# Designing a minibinder for a DUF5615 protein

The target is a DUF5615 domain-containing protein from Cyanophyceae.

Target sequence: MSSLFISLYLDEDVNVLIAEVLKARGFDAITARDAGQLHATDAEQFAYAVSQARTLITHNRIDFEELVQMYFDSSQMHYGVIFAVRRSPQEIAKRLLVILNQVTADKMQNQVRYI

Starting binder sequence: SEELDELTESLLRQFQEQVETLVEQYLKLNGDDDDDDDDLLGFDEDELKDFLGSRGELLVRHLIENGREKDAEDAMKQAKAFVKRKLEAMRRRR

All structures and binding outcomes here are computed predictions, not measurements.

## The binder's second helix and the loop before it

Would changing the binder's Leu58 to Asn make it bind better or worse than the starting design, our first baseline?

Far worse, by prediction. Leu58, in helix 2, rests against target Phe5, Gln102, Val103 and Thr104, and with Asn the binder finds no reliable placement. A small polar amide is probably a poor substitute for leucine on this partly hydrophobic patch.

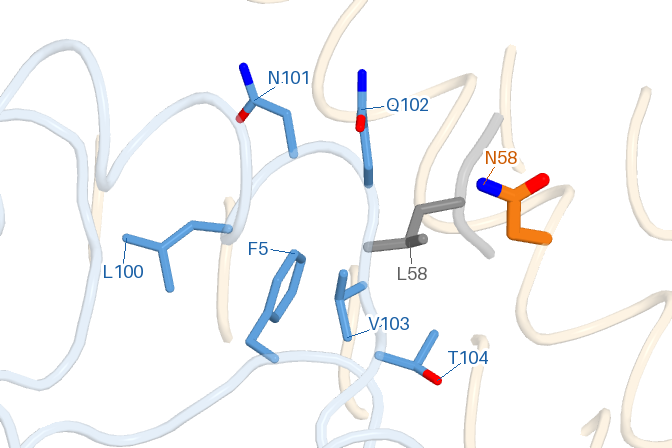
Leu58 to Asn near target Phe5 and Leu100 through Thr104, with the old side chain gray, the new one orange and target residues blue. These views use one predicted model apiece and draw its polar contacts as dashes; the text counts only contacts that most of the models share.

Phe43 to Tyr: keep or toss?

Keep; predicted binding improves. In the binder's loop, Phe43 lies against target Arg25. Tyr preserves that contact, also touches target Ala24 and hydrogen-bonds to its backbone, while binder Gln25 gains contact with target Lys23. The added hydroxyl plausibly supplies a polar anchor without sacrificing the ring. This variant becomes the baseline.

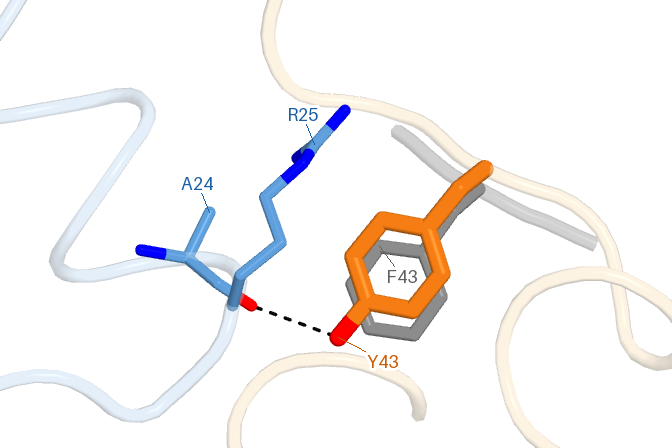
Phe43 to Tyr beside target Ala24 and Arg25.

Is a variant combining Gln25 to Glu, Phe51 to Leu and His62 to Arg predicted to bind more strongly?

No, it appears to bind far more weakly. The binder shifts, and its position 25 leaves target Lys23 and Ala24, while position 51 trades target Arg25 for Asn101. Arg62 forms a salt bridge with target Asp106 but sits near the like charge of Lys107. This trial cannot separate the edits' effects.

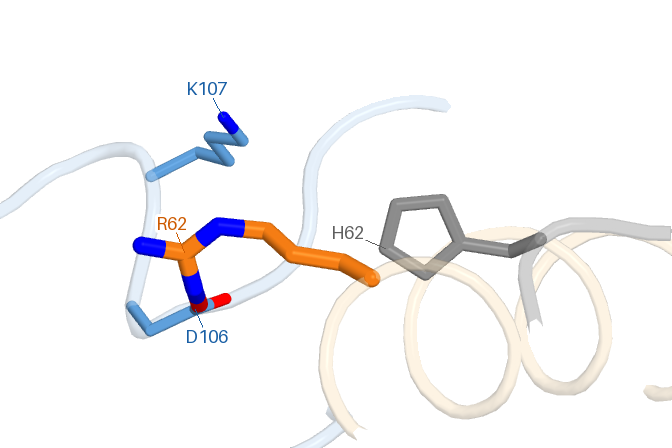
His62 to Arg near target Asp106 and Lys107, with the old binder overlaid on the new pose.

## The first helix and its neighbors

Would Phe15 to Trp, Leu22 to Phe and Leu58 to Pro together bind better or worse than the baseline?

The prediction is far worse, with no dependable binding arrangement. In helix 1, Phe15 only grazes target Leu4 and Phe5, and Leu22 meets target Arg25 and Gly26. Larger rings could crowd these sites, and proline could distort helix 2 at the Leu58 contact, but none is tested alone here.

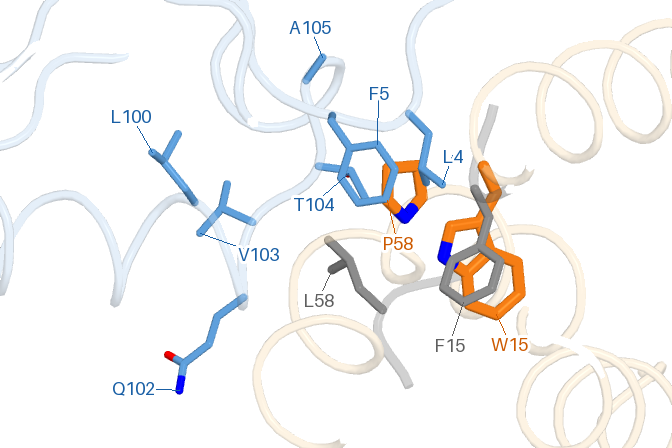
Leu58 to Pro and Phe15 to Trp, overlaid on the baseline's pose near target Leu4, Phe5 and Gln102 through Ala105.

Is Lys28 to Arg one to keep or toss?

Either; predicted binding is about the same. Neither side chain at this helix 1 position makes lasting contact with the target, and both are positive, so the interface probably sees little difference. The baseline retains Lys28.

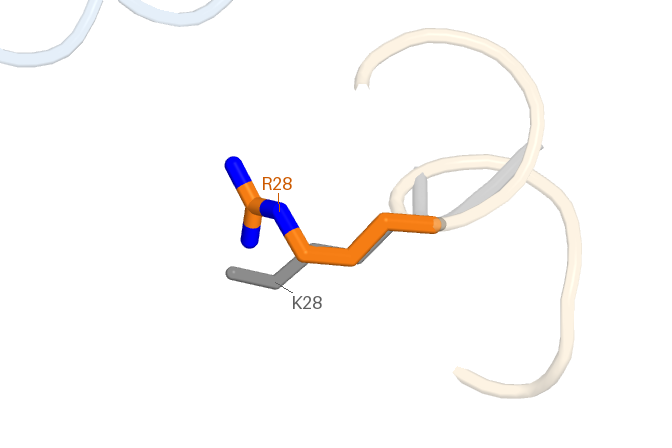
Lys28 to Arg, with no target residue close enough to show.

Is Gln25 to Glu alone predicted to strengthen binding?

No, it appears comparable. Glu lies against target Lys23 and Ala24 just as the similarly shaped Gln does. Its negative charge yields no salt bridge with that lysine, a reminder that nearby opposite charges need not pair. Gln25 stays.

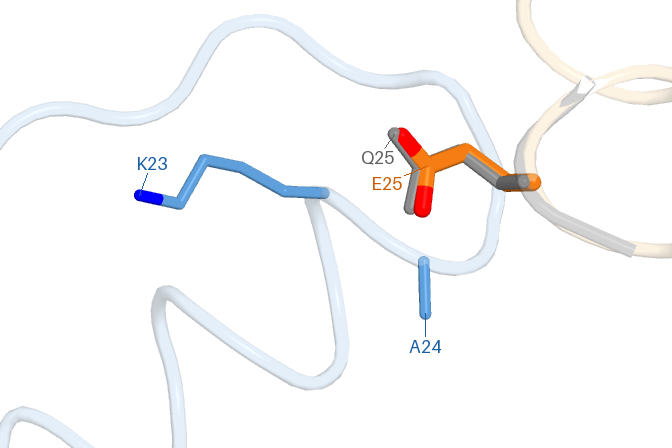
Gln25 to Glu beside target Lys23 and Ala24.

## Around target Asp106 and Arg25

Would Leu40 to Ala, Glu57 to Arg and His62 to Arg together bind better or worse than the baseline?

Better, according to the prediction. Arg62 keeps histidine's contacts with target Leu4 and Thr104 and adds a hydrogen bond to target Ser2 and a salt bridge with Asp106. In the loop, Ala40 only brushes the target, whereas Leu40 lay against target Leu17 and Gln90 and made a backbone hydrogen bond to Arg25. Position 57 has no lasting contact either way, and binder Glu65 loses its salt bridge with target Lys107.

The long, positive Arg62 is a tempting explanation, but the gain belongs to the set. All three edits enter the baseline.

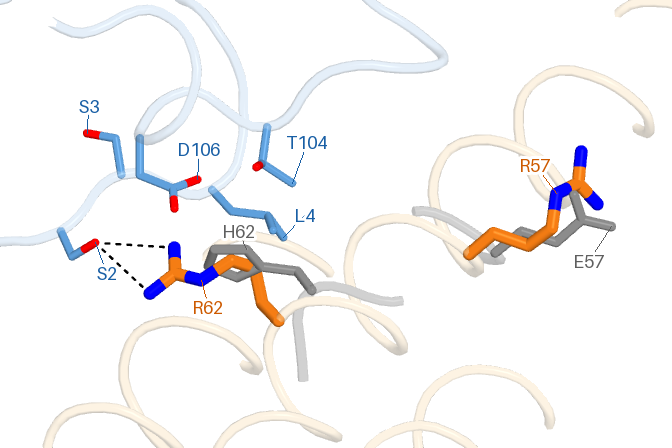
His62 to Arg and Glu57 to Arg, with target Ser2, Ser3, Leu4, Thr104 and Asp106.

Arg61 to Glu: keep or toss?

Toss; predicted binding worsens. Arg61, in helix 2, hydrogen-bonds to the backbone of target Gln102. Glu instead forms a salt bridge with target Lys107, as does binder Glu65. Binder Arg62 gains a backbone hydrogen bond with target Ser3 but slips off Thr104. Exposed salt bridges often contribute little, and these apparently do not repay the losses.

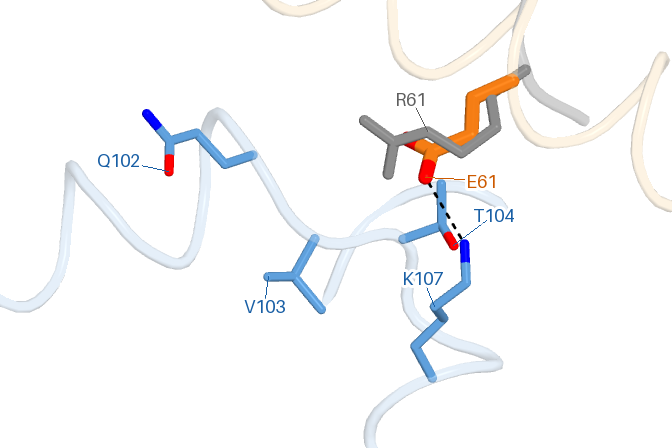
Arg61 to Glu near target Gln102, Val103, Thr104 and Lys107.

Is Phe51 to Leu by itself predicted to bind more strongly?

No, it appears to bind far more weakly. Phe51, in helix 2, lies against target Arg25, while Leu holds no lasting target contact. Binder Gly42 also loses its backbone hydrogen bond to that arginine. A flat aromatic face suits arginine's positive, planar tip, so leucine's hydrophobicity alone seems insufficient. This edit could account for the earlier three-edit loss that included it.

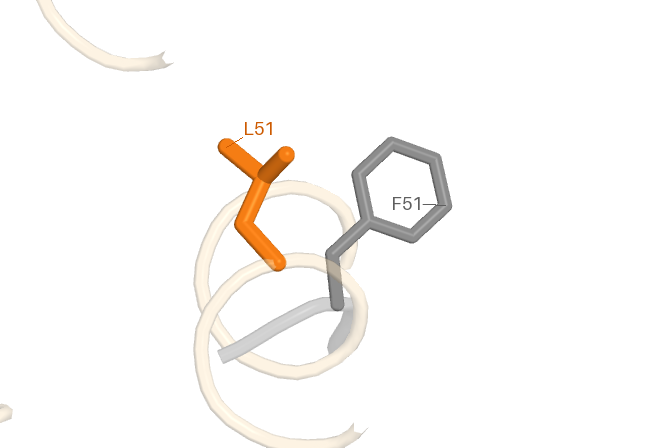
Phe51 to Leu, with the old binder overlaid on the new pose and no target residue close enough to show.

## Contacts with target Lys23 and Ala24

On the present baseline, would Gln25 to Glu bind better or worse?

Neither; the prediction is again about the same. Both side chains touch target Lys23 and Ala24, suggesting that this contact is indifferent to the added charge. The baseline is unchanged.

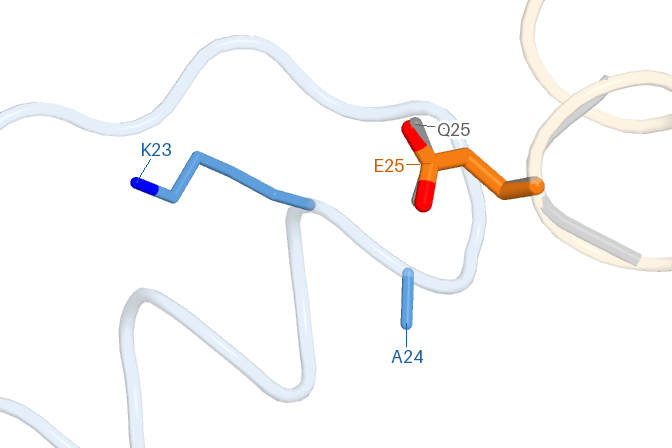
Gln25 to Glu next to target Lys23 and Ala24.

Gln25 to Glu, Phe51 to Leu and Ser54 to Asn: keep or toss the set?

Toss; predicted binding is far worse, and the model cannot place the binder with confidence. Glu25 is neutral alone, so losing the Phe51 ring from target Arg25 is the likeliest cause. The effect of enlarging Ser54, which touches target Asn101 from helix 2, remains unresolved.

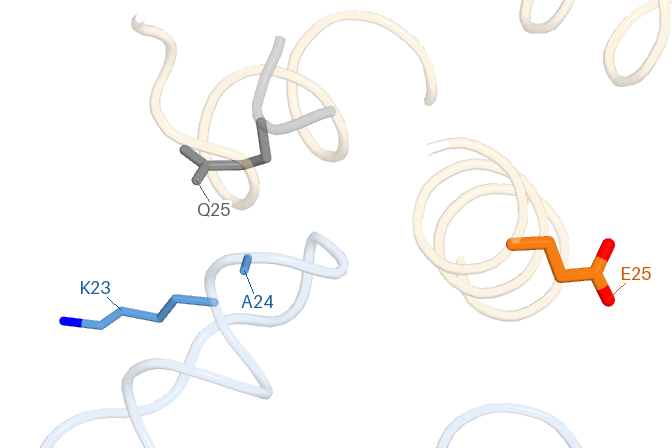
Gln25 to Glu, overlaid on the baseline's pose beside target Lys23 and Ala24.

## Contacts with target Leu4

Is a variant with Ala40 to Ser, Phe51 to Leu and Leu59 to Gln predicted to bind more strongly?

No, it appears far weaker, with no trustworthy pose. Leu51 is already costly alone. Gln59 also puts a polar group where helix 2 meets the hydrophobic target Leu4, which may add to the damage. Ala40 has only glancing contacts, and the effect of Ser there is unknown.

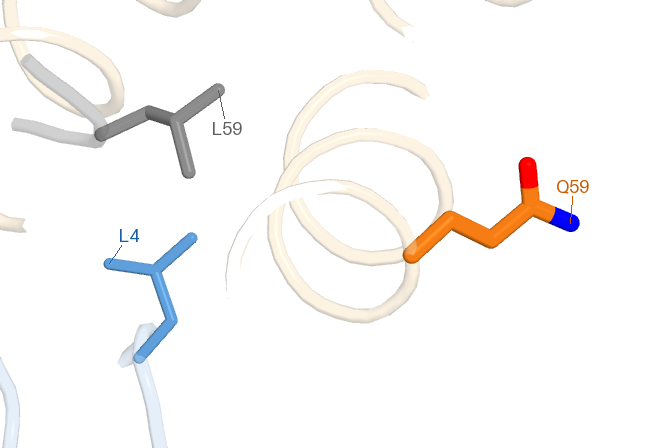
Leu59 to Gln, overlaid on the baseline's pose beside target Leu4.

Would Leu11 to Asn, Gln25 to Leu and Ser54 to Asn together bind better or worse than the baseline?

Worse, as modelled. In helix 1, Asn11 exchanges leucine's contact with target Leu4 for a hydrogen bond to the backbone of target Ser2. Leu25 keeps target Ala24 but loses Lys23, and Asn54 still touches target Asn101. In the binder's loop, Gly42 loses its bond to target Arg25. Giving up hydrophobic contact may matter, though no edit is isolated.

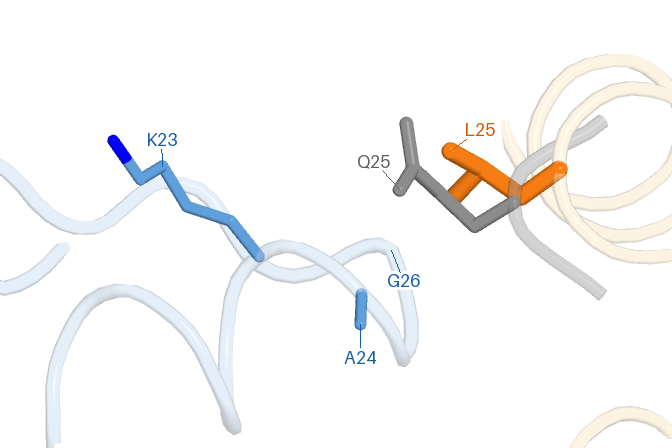
Gln25 to Leu near target Lys23, Ala24 and Gly26.

## The surface from target Phe5 to Arg25

Thr21 to Gln, Leu41 to Lys and Arg55 to Ile: keep or toss?

Toss; predicted binding falls sharply. Gln21 only skims target Gly26, which Thr rests against. In the loop, Lys41 retains a backbone hydrogen bond to target Arg25 but loses leucine's contacts with target Glu20, Val21 and Ala24. In helix 2, Ile55 still touches target Phe5 but gives up arginine's contact with target Phe27 and its hydrogen bonds to Asn101 and the Arg25 backbone. Any of these losses could contribute.

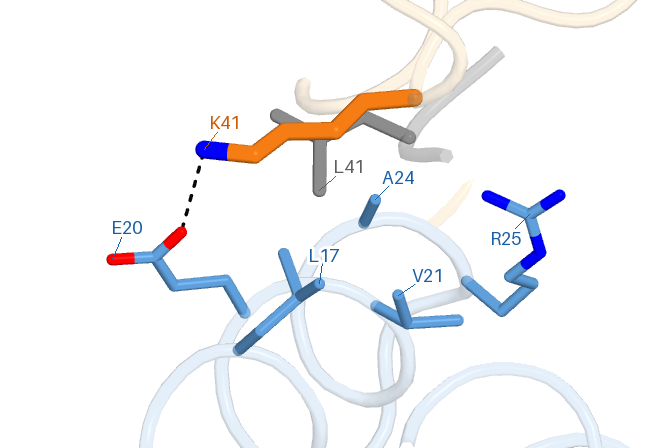
Leu41 to Lys near target Leu17, Glu20, Val21, Ala24 and Arg25.

Is Arg55 to Glu predicted to strengthen binding?

No, binding appears far weaker. The binder adopts a different pose, with Glu55 only grazing target Gln102 and Thr104. Arginine can lie against the rings of target Phe5 and Phe27 while donating hydrogen bonds to Asn101 and the Arg25 backbone. Shorter, negative glutamate probably lacks both the reach and the donor groups for that job.

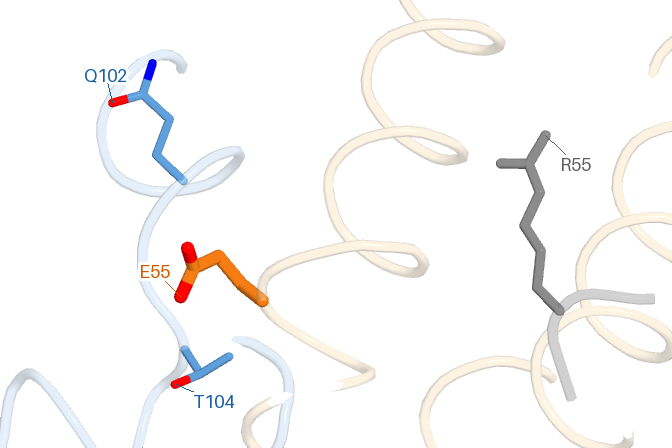
Arg55 to Glu near target Gln102 and Thr104, with the old binder overlaid on the new pose.

Would Gln18 to Glu, Leu29 to Phe and Leu41 to Tyr together bind better or worse than the baseline?

The computed result is worse. In helix 1, Glu18 stays against target Phe5 but loses the hydrogen bond to the target's Gly26 backbone, plausibly because it lacks glutamine's donor group. Phe29 makes firmer contact with target Ala24, while Tyr41 gains target Leu17 and leaves Ala24. Binder Arg55 also loses its bond to target Asn101. The added ring contacts apparently do not offset the losses.

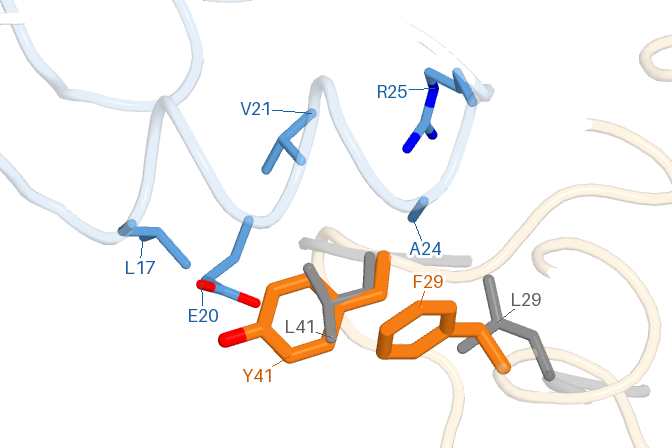
Leu41 to Tyr and Leu29 to Phe, with target Leu17, Glu20, Val21, Ala24 and Arg25.

Leu22 to Tyr, Phe51 to Trp and Leu59 to Phe: keep or toss?

Toss; predicted binding is far worse. Tyr22 touches target Arg25 and Gly26, and Phe59 remains on target Leu4. Trp51 hydrogen-bonds to the backbone of target Arg25 and meets Phe27, but no longer lies against the arginine. Binder Leu41 loses target Glu20 and Val21. The combined bulk may disturb the fit, although these contacts do not clearly explain so large a drop.

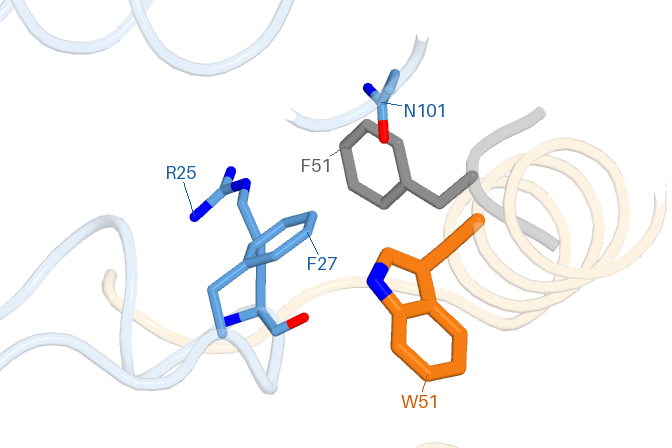
Phe51 to Trp near target Arg25, Phe27 and Asn101.

Is a variant with Leu7 to Asn, Gln18 to Trp and Arg55 to Trp predicted to bind more strongly?

No, it appears far weaker. Position 7, in helix 1, hardly reaches the target either way. Trp18 keeps target Phe5 and moves its hydrogen bond from the backbone of Gly26 to that of Arg25. Trp55 spreads over target Leu4, Phe5, Phe27 and Thr104, keeping the bond to Asn101 but not to Arg25. Binder Leu58 loses target Phe5 and Val103, so the large rings may displace useful contacts.

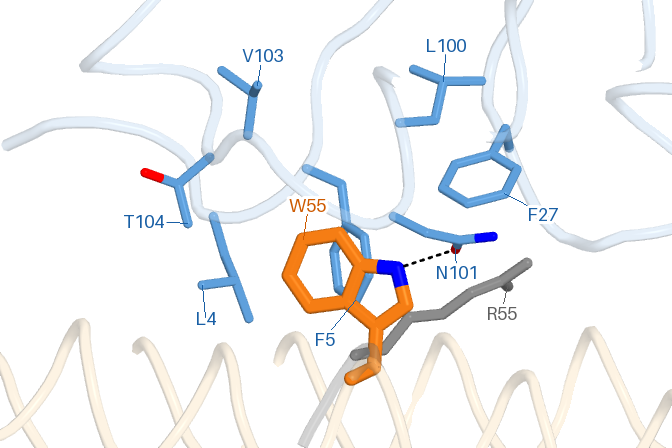
Arg55 to Trp among target Leu4, Phe5, Phe27, Leu100, Asn101, Val103 and Thr104.

Would Leu59 to Val bind better or worse than the baseline?

Worse, the model predicts. Val still touches target Leu4 and adds Phe5, and binder Arg62 gains a hydrogen bond to target Thr104. However, binder Gln14 loses its side-on contact with target Leu4, Leu58 leaves target Val103, and Arg61 loses its bond to target Gln102. Shorter and less suited to a helix, valine may change how helix 2 sits.

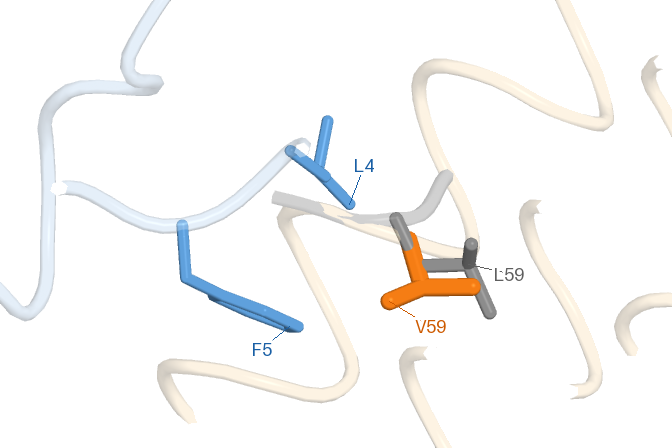
Leu59 to Val beside target Leu4 and Phe5.

## The whole interface

The best design carries Phe43 to Tyr, Leu40 to Ala, Glu57 to Arg and His62 to Arg. It is predicted to bind far better than the starting design, with a confidently modelled interface.

Final binder sequence: SEELDELTESLLRQFQEQVETLVEQYLKLNGDDDDDDDDALGYDEDELKDFLGSRGRLLVRRLIENGREKDAEDAMKQAKAFVKRKLEAMRRRR

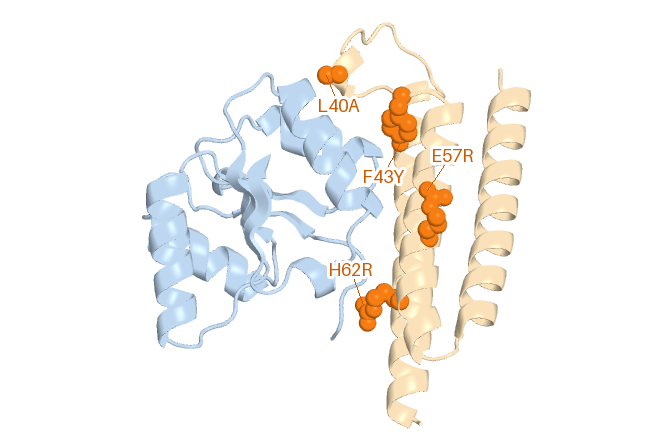
The final complex, with the target pale blue, the binder pale orange and side chains that differ from the start as orange spheres.

## What this target wants

Around target Arg25, the predictions favor aromatic side chains of moderate size: Phe at binder position 51, and Tyr at 43, where it also hydrogen-bonds to the target's Ala24 backbone. Binder Leu22, Leu41 and the loop backbone complete this site.

Along target Leu4, Phe5 and Gln102 through Thr104, they favor leucine at binder positions 58 and 59, alongside Leu11. Binder Arg55 links target Phe5, Phe27, Arg25 and Asn101, and Arg61 reaches the target's Gln102 backbone. Binder Arg62 pairs with target Asp106, though its benefit is seen only in combination. Binder Gln14 and Gln18 supply further hydrogen bonds to the target's backbone.

The predictions argue against Leu at binder position 51, Asn at 58, Val at 59, Glu at 55 or 61, and adding several bulky rings at once. Glu at 25 and Arg at 28 are tolerated without gain. Above all, they favor new contacts that leave the existing fit around target Arg25 and Phe5 intact.